# Interface edits in a minibinder for an Alicyclobacillus protein

The target was a carboxymuconolactone decarboxylase-like domain-containing protein from Alicyclobacillus. Its site was largely helical, with small and aliphatic residues bordered by charged ones.

Target sequence: MDDKVRALIGMGAAFSVGALSNFEEQVKAAKEHGATVEELGEVLSIARATKLSGSMEMDSLAEERIKTNSKTELKILSTSDSACGCGPEGCC

Starting 63-residue binder: SDEAEEVAQEIVEEVRPYFSSLKLQGKFLLLIADFLEKKGLISSKIAKVLKKKGKALIKKASS

Structure prediction before any mutation:
Amino acid sequence: MDDKVRALIGMGAAFSVGALSNFEEQVKAAKEHGATVEELGEVLSIARATKLSGSMEMDSLAEERIKTNSKTELKILSTSDSACGCGPEGCC
Amino acid sequence: SDEAEEVAQEIVEEVRPYFSSLKLQGKFLLLIADFLEKKGLISSKIAKVLKKKGKALIKKASS
């Protein structure tokens, strides 16, 4: 596999998942192997689309898992029980 | 027999450690294969095999 191709694929994959150190290394490698600014920008556009899809999947999963576990406990925390109606010294 | 198959599989394995979702891996592979082919960075034969692998990953994830 060509080194330029490998670097472009690597930077796109790293960006898609937020692996910043790997992304920086792959961008540098891509530039060293002759990647143009246009090529780099197009790979980033692909990576942004992939990253957004991943974020949306994770958000959906998290919402489902949290809702199932925390819905019952949130009701327990909902307390409007009357305290004394008095001022600071008058709670009885 | 198929150098295109070997290259396409190498690409799939290169990105595999990044993605925890087969669906995301497949989506990324489809987009990147199209880009690489349009830029002439990979042959149309390699791009075709890579897209086939990406679609298979998405389909497997959707079952």
């Amino acid at each position: 596999m060509d080194d330029k191709v490998r670097a472009l694929i690597g930077m796109g994959a790293a960006f898609s998942v937020g692996a910043l150190s790997n992304f920086e290394e792959q961008v540098k490698a891509a530039k060293e192997h002759g990647a143009t600014v246009e090529e780099l920008g197009e790979v980033l556009s692909i990576a942004r689309a992939t990253k957004l899809s991943g974020s949306m999947e994770m958000d959906s999963l998290a919402e489902e898992r949290i809702k199932t576990n925390s819905k019952t406990e949130l009701k327990i925390l909902s307390t409007s029980d009357s305290a004394c109606g008095c001022g600071p010294e008058g709670c009885c | 027999s198929d150098e295109a198959e070997e290259v396409a599989q190498e690409i799939v394995e290169e990105v595999r450690p990044y993605f925890s979702s087969l669906k995301l891996q497949g989506k990324f592979l489809l987009l990147i294969a199209d880009f690489l082919e349009k830029k002439g960075l990979i042959s149309s034969k390699i791009a075709k095999v890579l897209k086939k692998k990406g679609k298979a990953l998405i389909k497997k994830a959707s079952s």

All structures and effects described here were computed, not measured, with each effect reflecting an assessment of the predicted interface. Each variant was built on and compared with the current lead, initially the starting design.

## Helix 1 and the end of helix 2

The variant I11->V + K39->F + L41->V ranked lower than the starting design. Binder K39 had formed salt bridges with target E38 and E42, whereas phenylalanine lay against this acidic patch without offering a charge. Binder V11 retained target I9 but lost M1, and position 41 shifted from target K4 to V5. Lost charge pairing was a plausible cause, though not an isolated one.

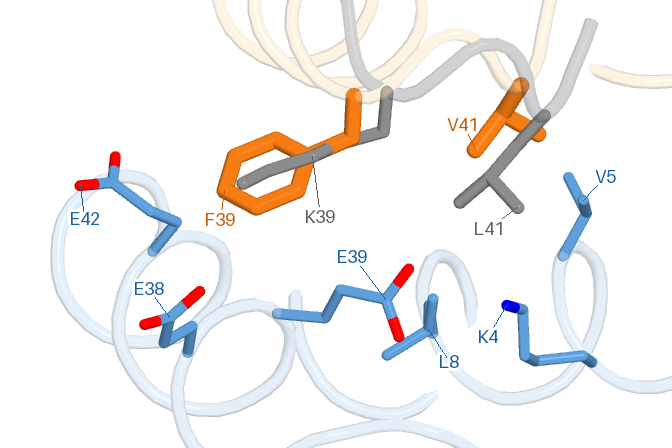
K39->F and L41->V are shown with old side chains in gray, new ones in orange, and target residues, including K4, V5, E38 and E42, in blue. Dashes in these pictures mark polar contacts in a single prediction; the text goes by what most predictions agree on, which may be fewer bonds.

With E14->I + L41->M, the modelled interface improved, and this variant became the current lead. In the loop after binder helix 2, leucine had met target K4, while methionine reached V5, L8 and E39. Binder I14 stayed against target R6 without the former salt bridge. Added nonpolar contact may have outweighed that loss.

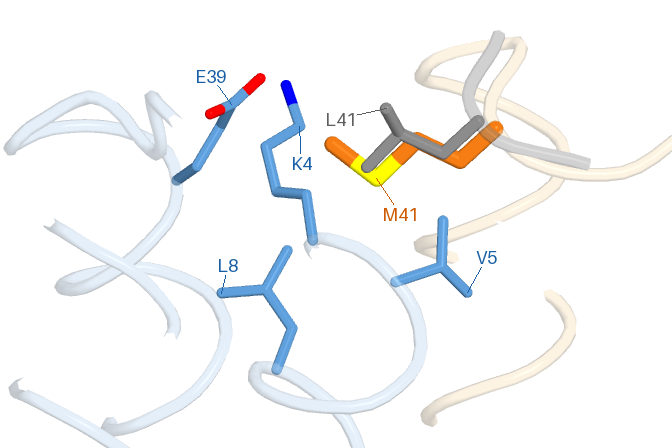
L41->M is shown with target K4, V5, L8 and E39.

I14->E + Q25->F was expected to hurt and was discarded. Glutamate restored the salt bridge to target R6, binder Y18 lost target A19, and position 25 had no consistent target contact in either form. The result hinted that isoleucine suited position 14 better, although an indirect effect of F25 remained possible.

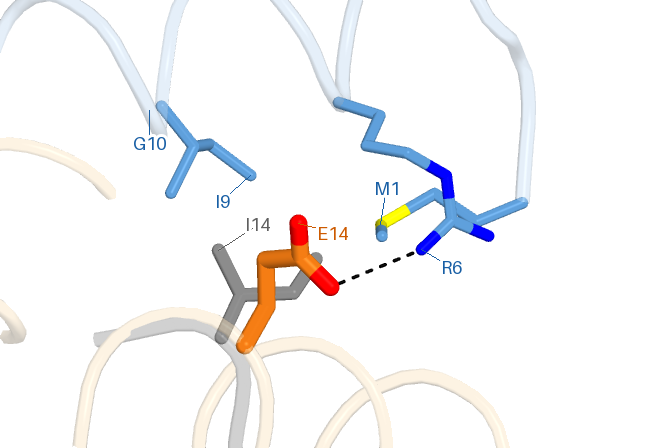
I14->E is shown beside target M1, R6, I9 and G10.

## The central aromatic residues and their neighbours

F19->Y + K39->H was predicted to be tolerated, ranking about level with the current lead, which was retained. Binder Y19 kept target A13 and V17 and hydrogen-bonded to S16, but lost T50. Binder H39 replaced the lysine's salt bridges with a hydrogen bond to target E42. The new polar contacts may have offset those given up.

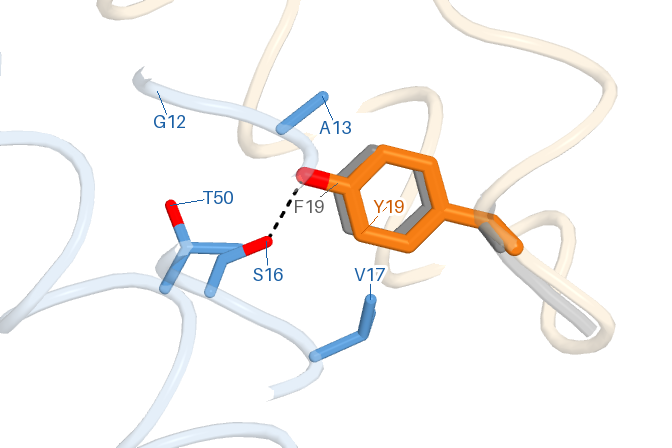
F19->Y is shown with target G12, A13, S16, V17 and T50.

After E10->D + F28->T + I42->V, the modelled interface deteriorated sharply. Binder F28 had spanned target G12, A13, I46 and T50, of which threonine reached only T50. Glycine and alanine leave room for a large ring, so a small replacement probably left a gap. The shorter binder D10 also lost the salt bridge to target R6, while position 42 had no stable contact before or after.

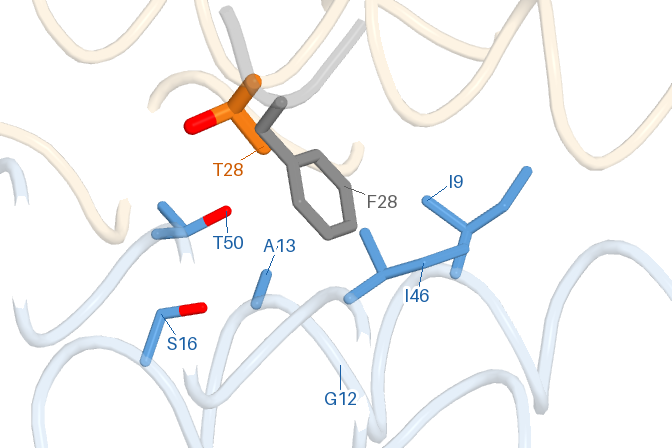
F28->T is shown against target G12, A13, I46 and T50.

E10->N + Y18->V + L24->K ranked far lower than the current lead. Binder Y18 had covered target A13, A14, V17, A19 and N22, but valine retained only A13 and V17. The neutral N10 gave up the salt bridge to target R6, and K24 merely grazed target T50 and G54, where leucine had rested on S53 and G54. Any of these losses could have contributed.

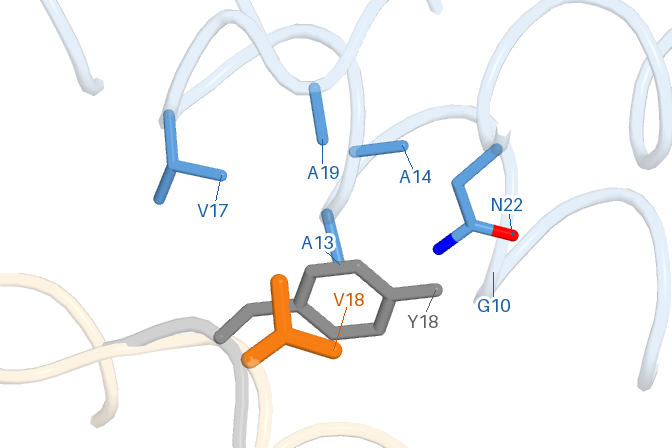
Y18->V is shown with target A13, A14, V17, A19 and N22.

## The target-facing side of helix 2

The pair L24->K + L31->I was predicted to be severely damaging. Binder K24 lost the leucine's contacts with target S53 and G54, whereas I31 still met target I46. Farther along, binder K39 lost its salt bridge to target E38. Lysine at 24 was again a suspect, but β-branched isoleucine, which suits helices less well than leucine, could also have been responsible.

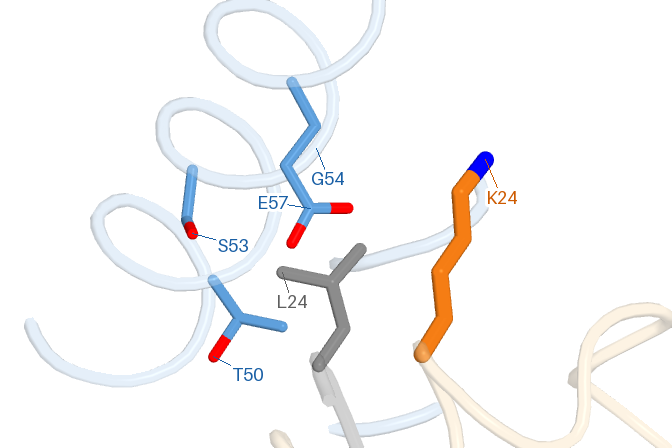
L24->K is shown near target T50, S53, G54 and E57.

I32->F + M41->I was expected to hurt substantially. Binder I32 had contacted only target V43, and phenylalanine added L8, I9 and I46. Meanwhile, binder position 41 lost target L8 and E39, and binder L36 lost target I9. The ring may have crowded its neighbours, so that wider contact at one position came with a poorer overall fit.

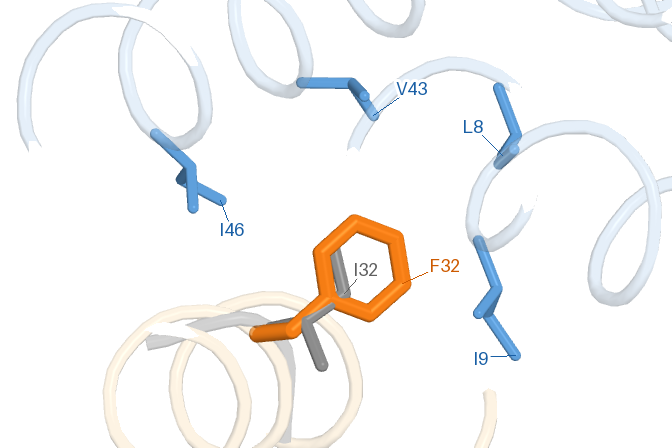
I32->F is shown among target L8, I9, V43 and I46.

The modelled interface deteriorated greatly with I14->L + F19->L + I32->Y. Binder Y32 reached the same residues as F32 had and hydrogen-bonded to the backbone of target L8, while L14 added target I9. However, binder L19 lost target A13, S16 and V17, and binder F28 lost target I46. Both excess bulk at 32 and the missing ring at 19 were plausible causes.

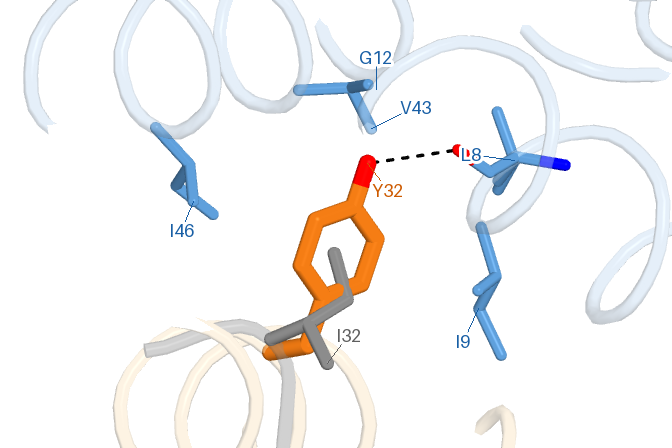
I32->Y is shown with target L8, I9, G12, V43 and I46.

## Both ends of helix 2 and the adjoining loops

L24->N + K38->R + S63->E was predicted to be advantageous, and all three edits were carried forward. Binder R38 formed a salt bridge with target E42, where lysine had made no lasting contact. N24 lightly brushed target T50, S53, G54 and E57, suggesting that leucine's closer packing on this polar edge was dispensable. Position 63 stayed out of the interface. The added charge pair offered the simplest explanation, but was not tested alone.

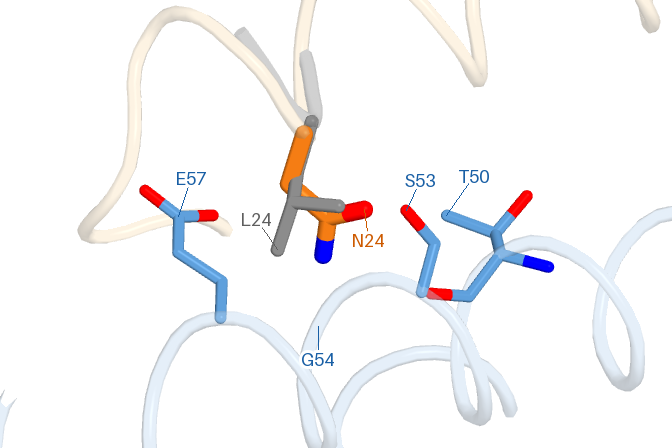
L24->N is shown beside target T50, S53, G54 and E57.

S21->A + L36->I + I42->Q ranked much lower than the new lead. Alanine removed the hydrogen bond from binder S21 to target E57. Binder L36 had rested against target V5 and I9, whereas isoleucine only skimmed V5, and Q42 made just glancing contacts near the target's N terminus. New salt bridges from binder K23 and K27 to target E57 apparently did not compensate.

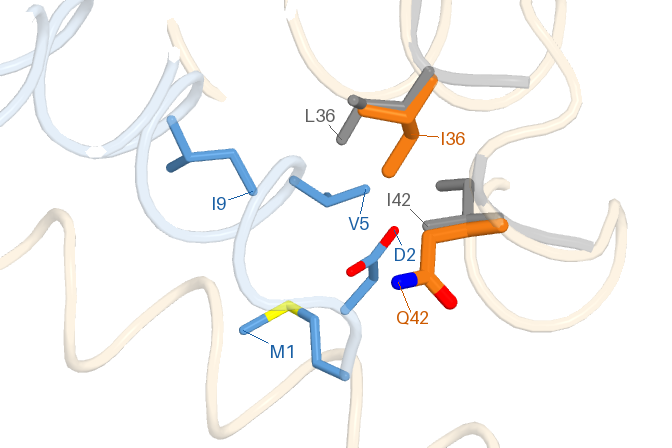
L36->I and I42->Q are shown with target M1, D2, V5 and I9.

## The nonpolar centre and its borders

E10->S + Y18->F + F28->V was predicted to be highly damaging. Binder F18 preserved most of the tyrosine's contacts, losing target A19. By contrast, V28 retained only target T50, and S10 lost the salt bridge to target R6. This echoed the earlier variant that shortened both positions 10 and 28, and again left their contributions unresolved.

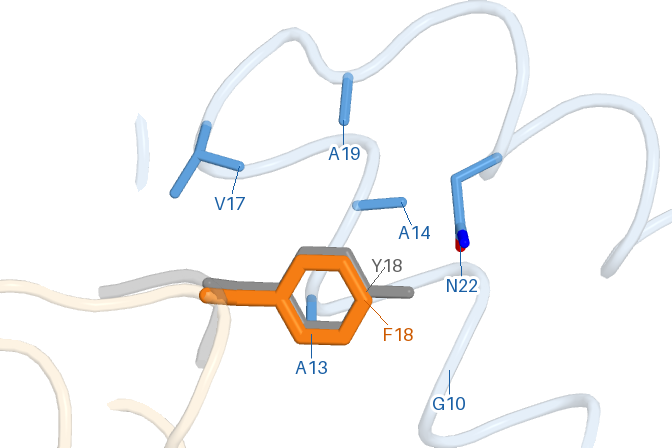
Y18->F is shown against target A13, A14, V17, A19 and N22.

With F19->W + F28->I, the design ranked far lower. The binder could not be placed reliably, so no new contacts could be assigned. Both phenylalanines had contacted target A13 and T50, and enlarging one while shrinking the other may have spoiled their joint fit.

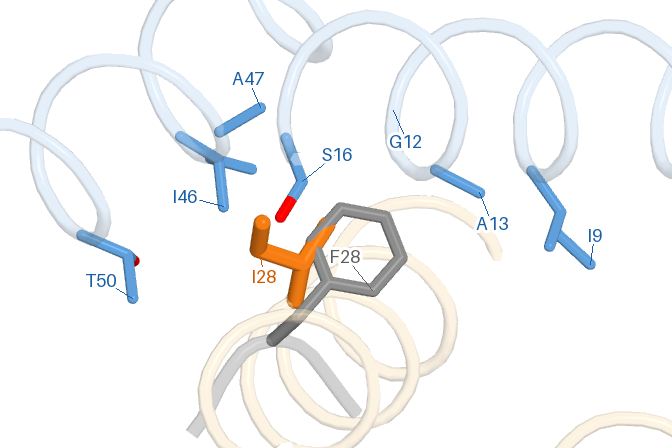
F28->I is shown with target G12, A13, I46 and T50.

S21->K + K23->Y + L36->W was expected to hurt badly, and its pose was too uncertain to interpret. In the current lead, binder S21 hydrogen-bonded to target E57, K23 lightly touched that residue, and L36 lay against target V5 and I9. Tryptophan may have been too large for that space, or the serine's bond may have been missed.

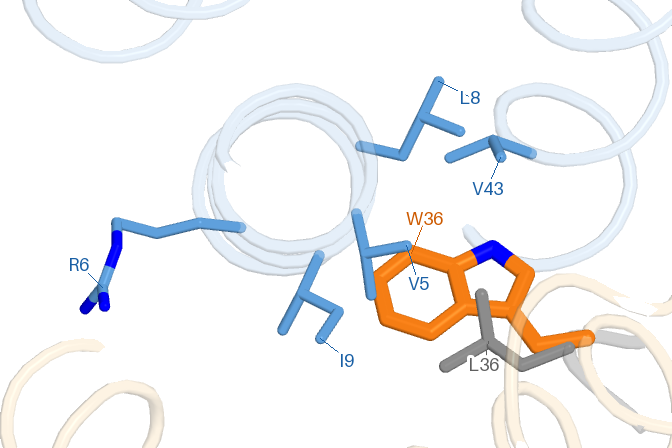
L36->W is shown near target V5, L8, I9 and V43, with the variant laid onto the earlier design's pose.

K27->I + I46->A + K52->R was expected to help, and this variant became the current lead. Binder K27 had hydrogen-bonded to target S53, which isoleucine only grazed. Binder positions 46 and 52, in helix 3, had no persistent target contact before or after. Elsewhere, binder I14 gained target I9 and binder L36 lost target V5. These contacts did not explain the gain.

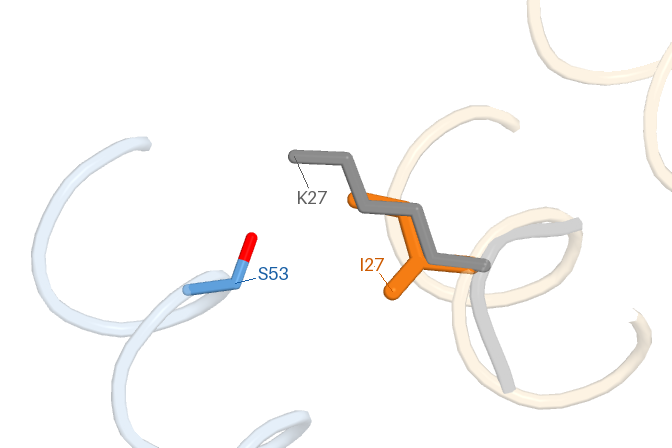
K27->I is shown beside target S53.

Following F19->Y + L31->V + L36->M, the modelled interface deteriorated markedly. Binder Y19 hydrogen-bonded to target S16 but lost A13, V31 still met target I46, and M36 reached target V5 as well as I9. The contacts gave no clear reason for so large a drop. Since Y19 had appeared in a tolerated variant, suspicion fell more on positions 31 and 36, or on the combination.

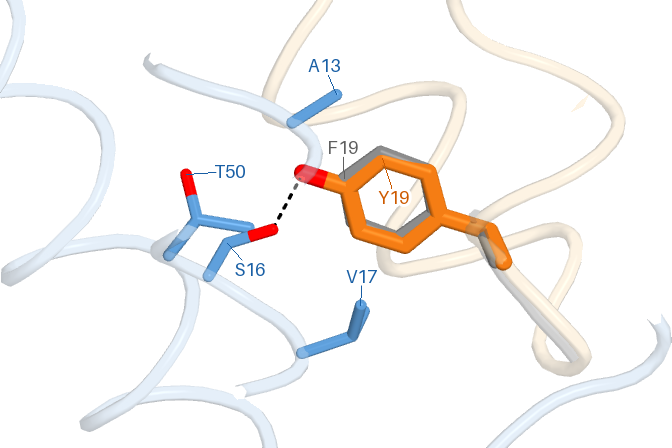
F19->Y is shown with target A13, S16, V17 and T50, with the old binder laid onto the new pose.

A4->V + F19->K + F28->K was predicted to be very damaging and yielded no dependable pose. Binder A4 had lain outside the interface, while the two phenylalanines had covered the largely nonpolar surface around target A13. Lysines there would probably have sacrificed ring packing and buried charges without acidic partners.

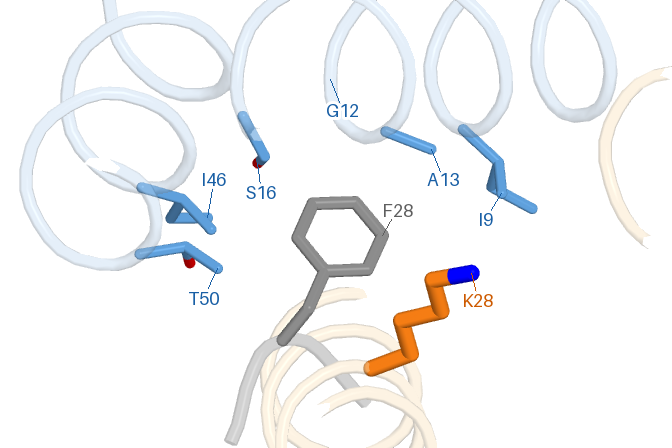
F28->K is shown near target G12, A13, I46 and T50, with the variant laid onto the earlier design's pose.

K23->R + M41->L + A46->I ranked about the same as the current lead, which stayed in place. Binder position 23 exchanged a faint contact with target E57 for a hydrogen bond to S53. L41 kept target V5 but lost L8 and E39, and binder position 46 remained outside the interface. Either methionine's longer reach mattered little, or the accompanying edits made up for its loss.

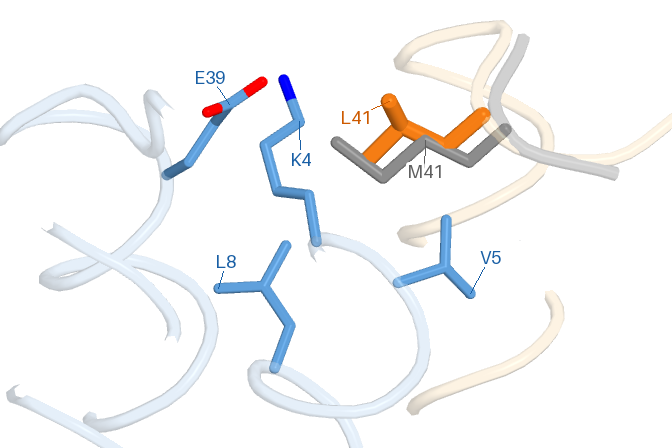
M41->L is shown with target K4, V5, L8 and E39.

## The whole interface

The best design carried E14->I + L24->N + K27->I + K38->R + L41->M + I46->A + K52->R + S63->E. It ranked far higher than the starting design, and its interface was predicted with confidence.

Final binder sequence: SDEAEEVAQEIVEIVRPYFSSLKNQGIFLLLIADFLERKGMISSKAAKVLKRKGKALIKKASE

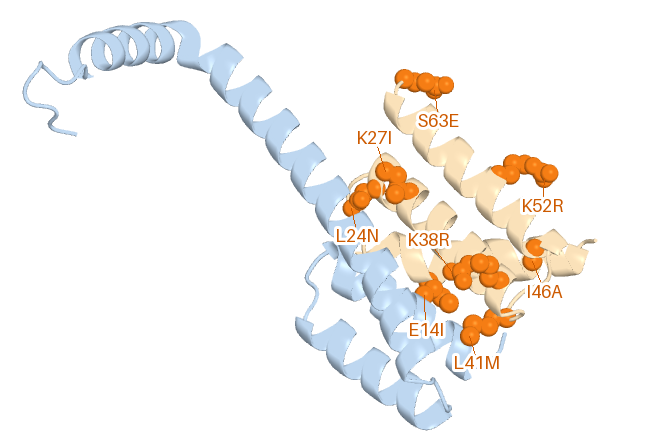
The final complex is shown with the target in pale blue, the binder in pale orange, and side chains that differ from the start as orange spheres.

Because every variant combined edits, the preferences of single positions remained inferences. The predictions favored aromatic binder residues Y18, F19 and F28 over the surface formed by target G12, A13, V17, I46 and T50, with tyrosine also tolerated at 19 in one setting. Around them, they favored nonpolar binder I11, I14, L36 and M41 along the target's N-terminal segment, and L31 and F35 against target I46. Leucine also appeared acceptable at 41.

At the rim, the favored design paired binder E10 with target R6, binder R38 and K39 with the acidic patch at target E38 and E42, and binder S21 with target E57. The predictions disfavored variants that removed a central ring, placed an aromatic residue at 32, put lysine at 24, shortened E10, or replaced S21, L31 or L36. Overall, they favored keeping the central rings and their aliphatic neighbours intact while adjusting the edges of the interface.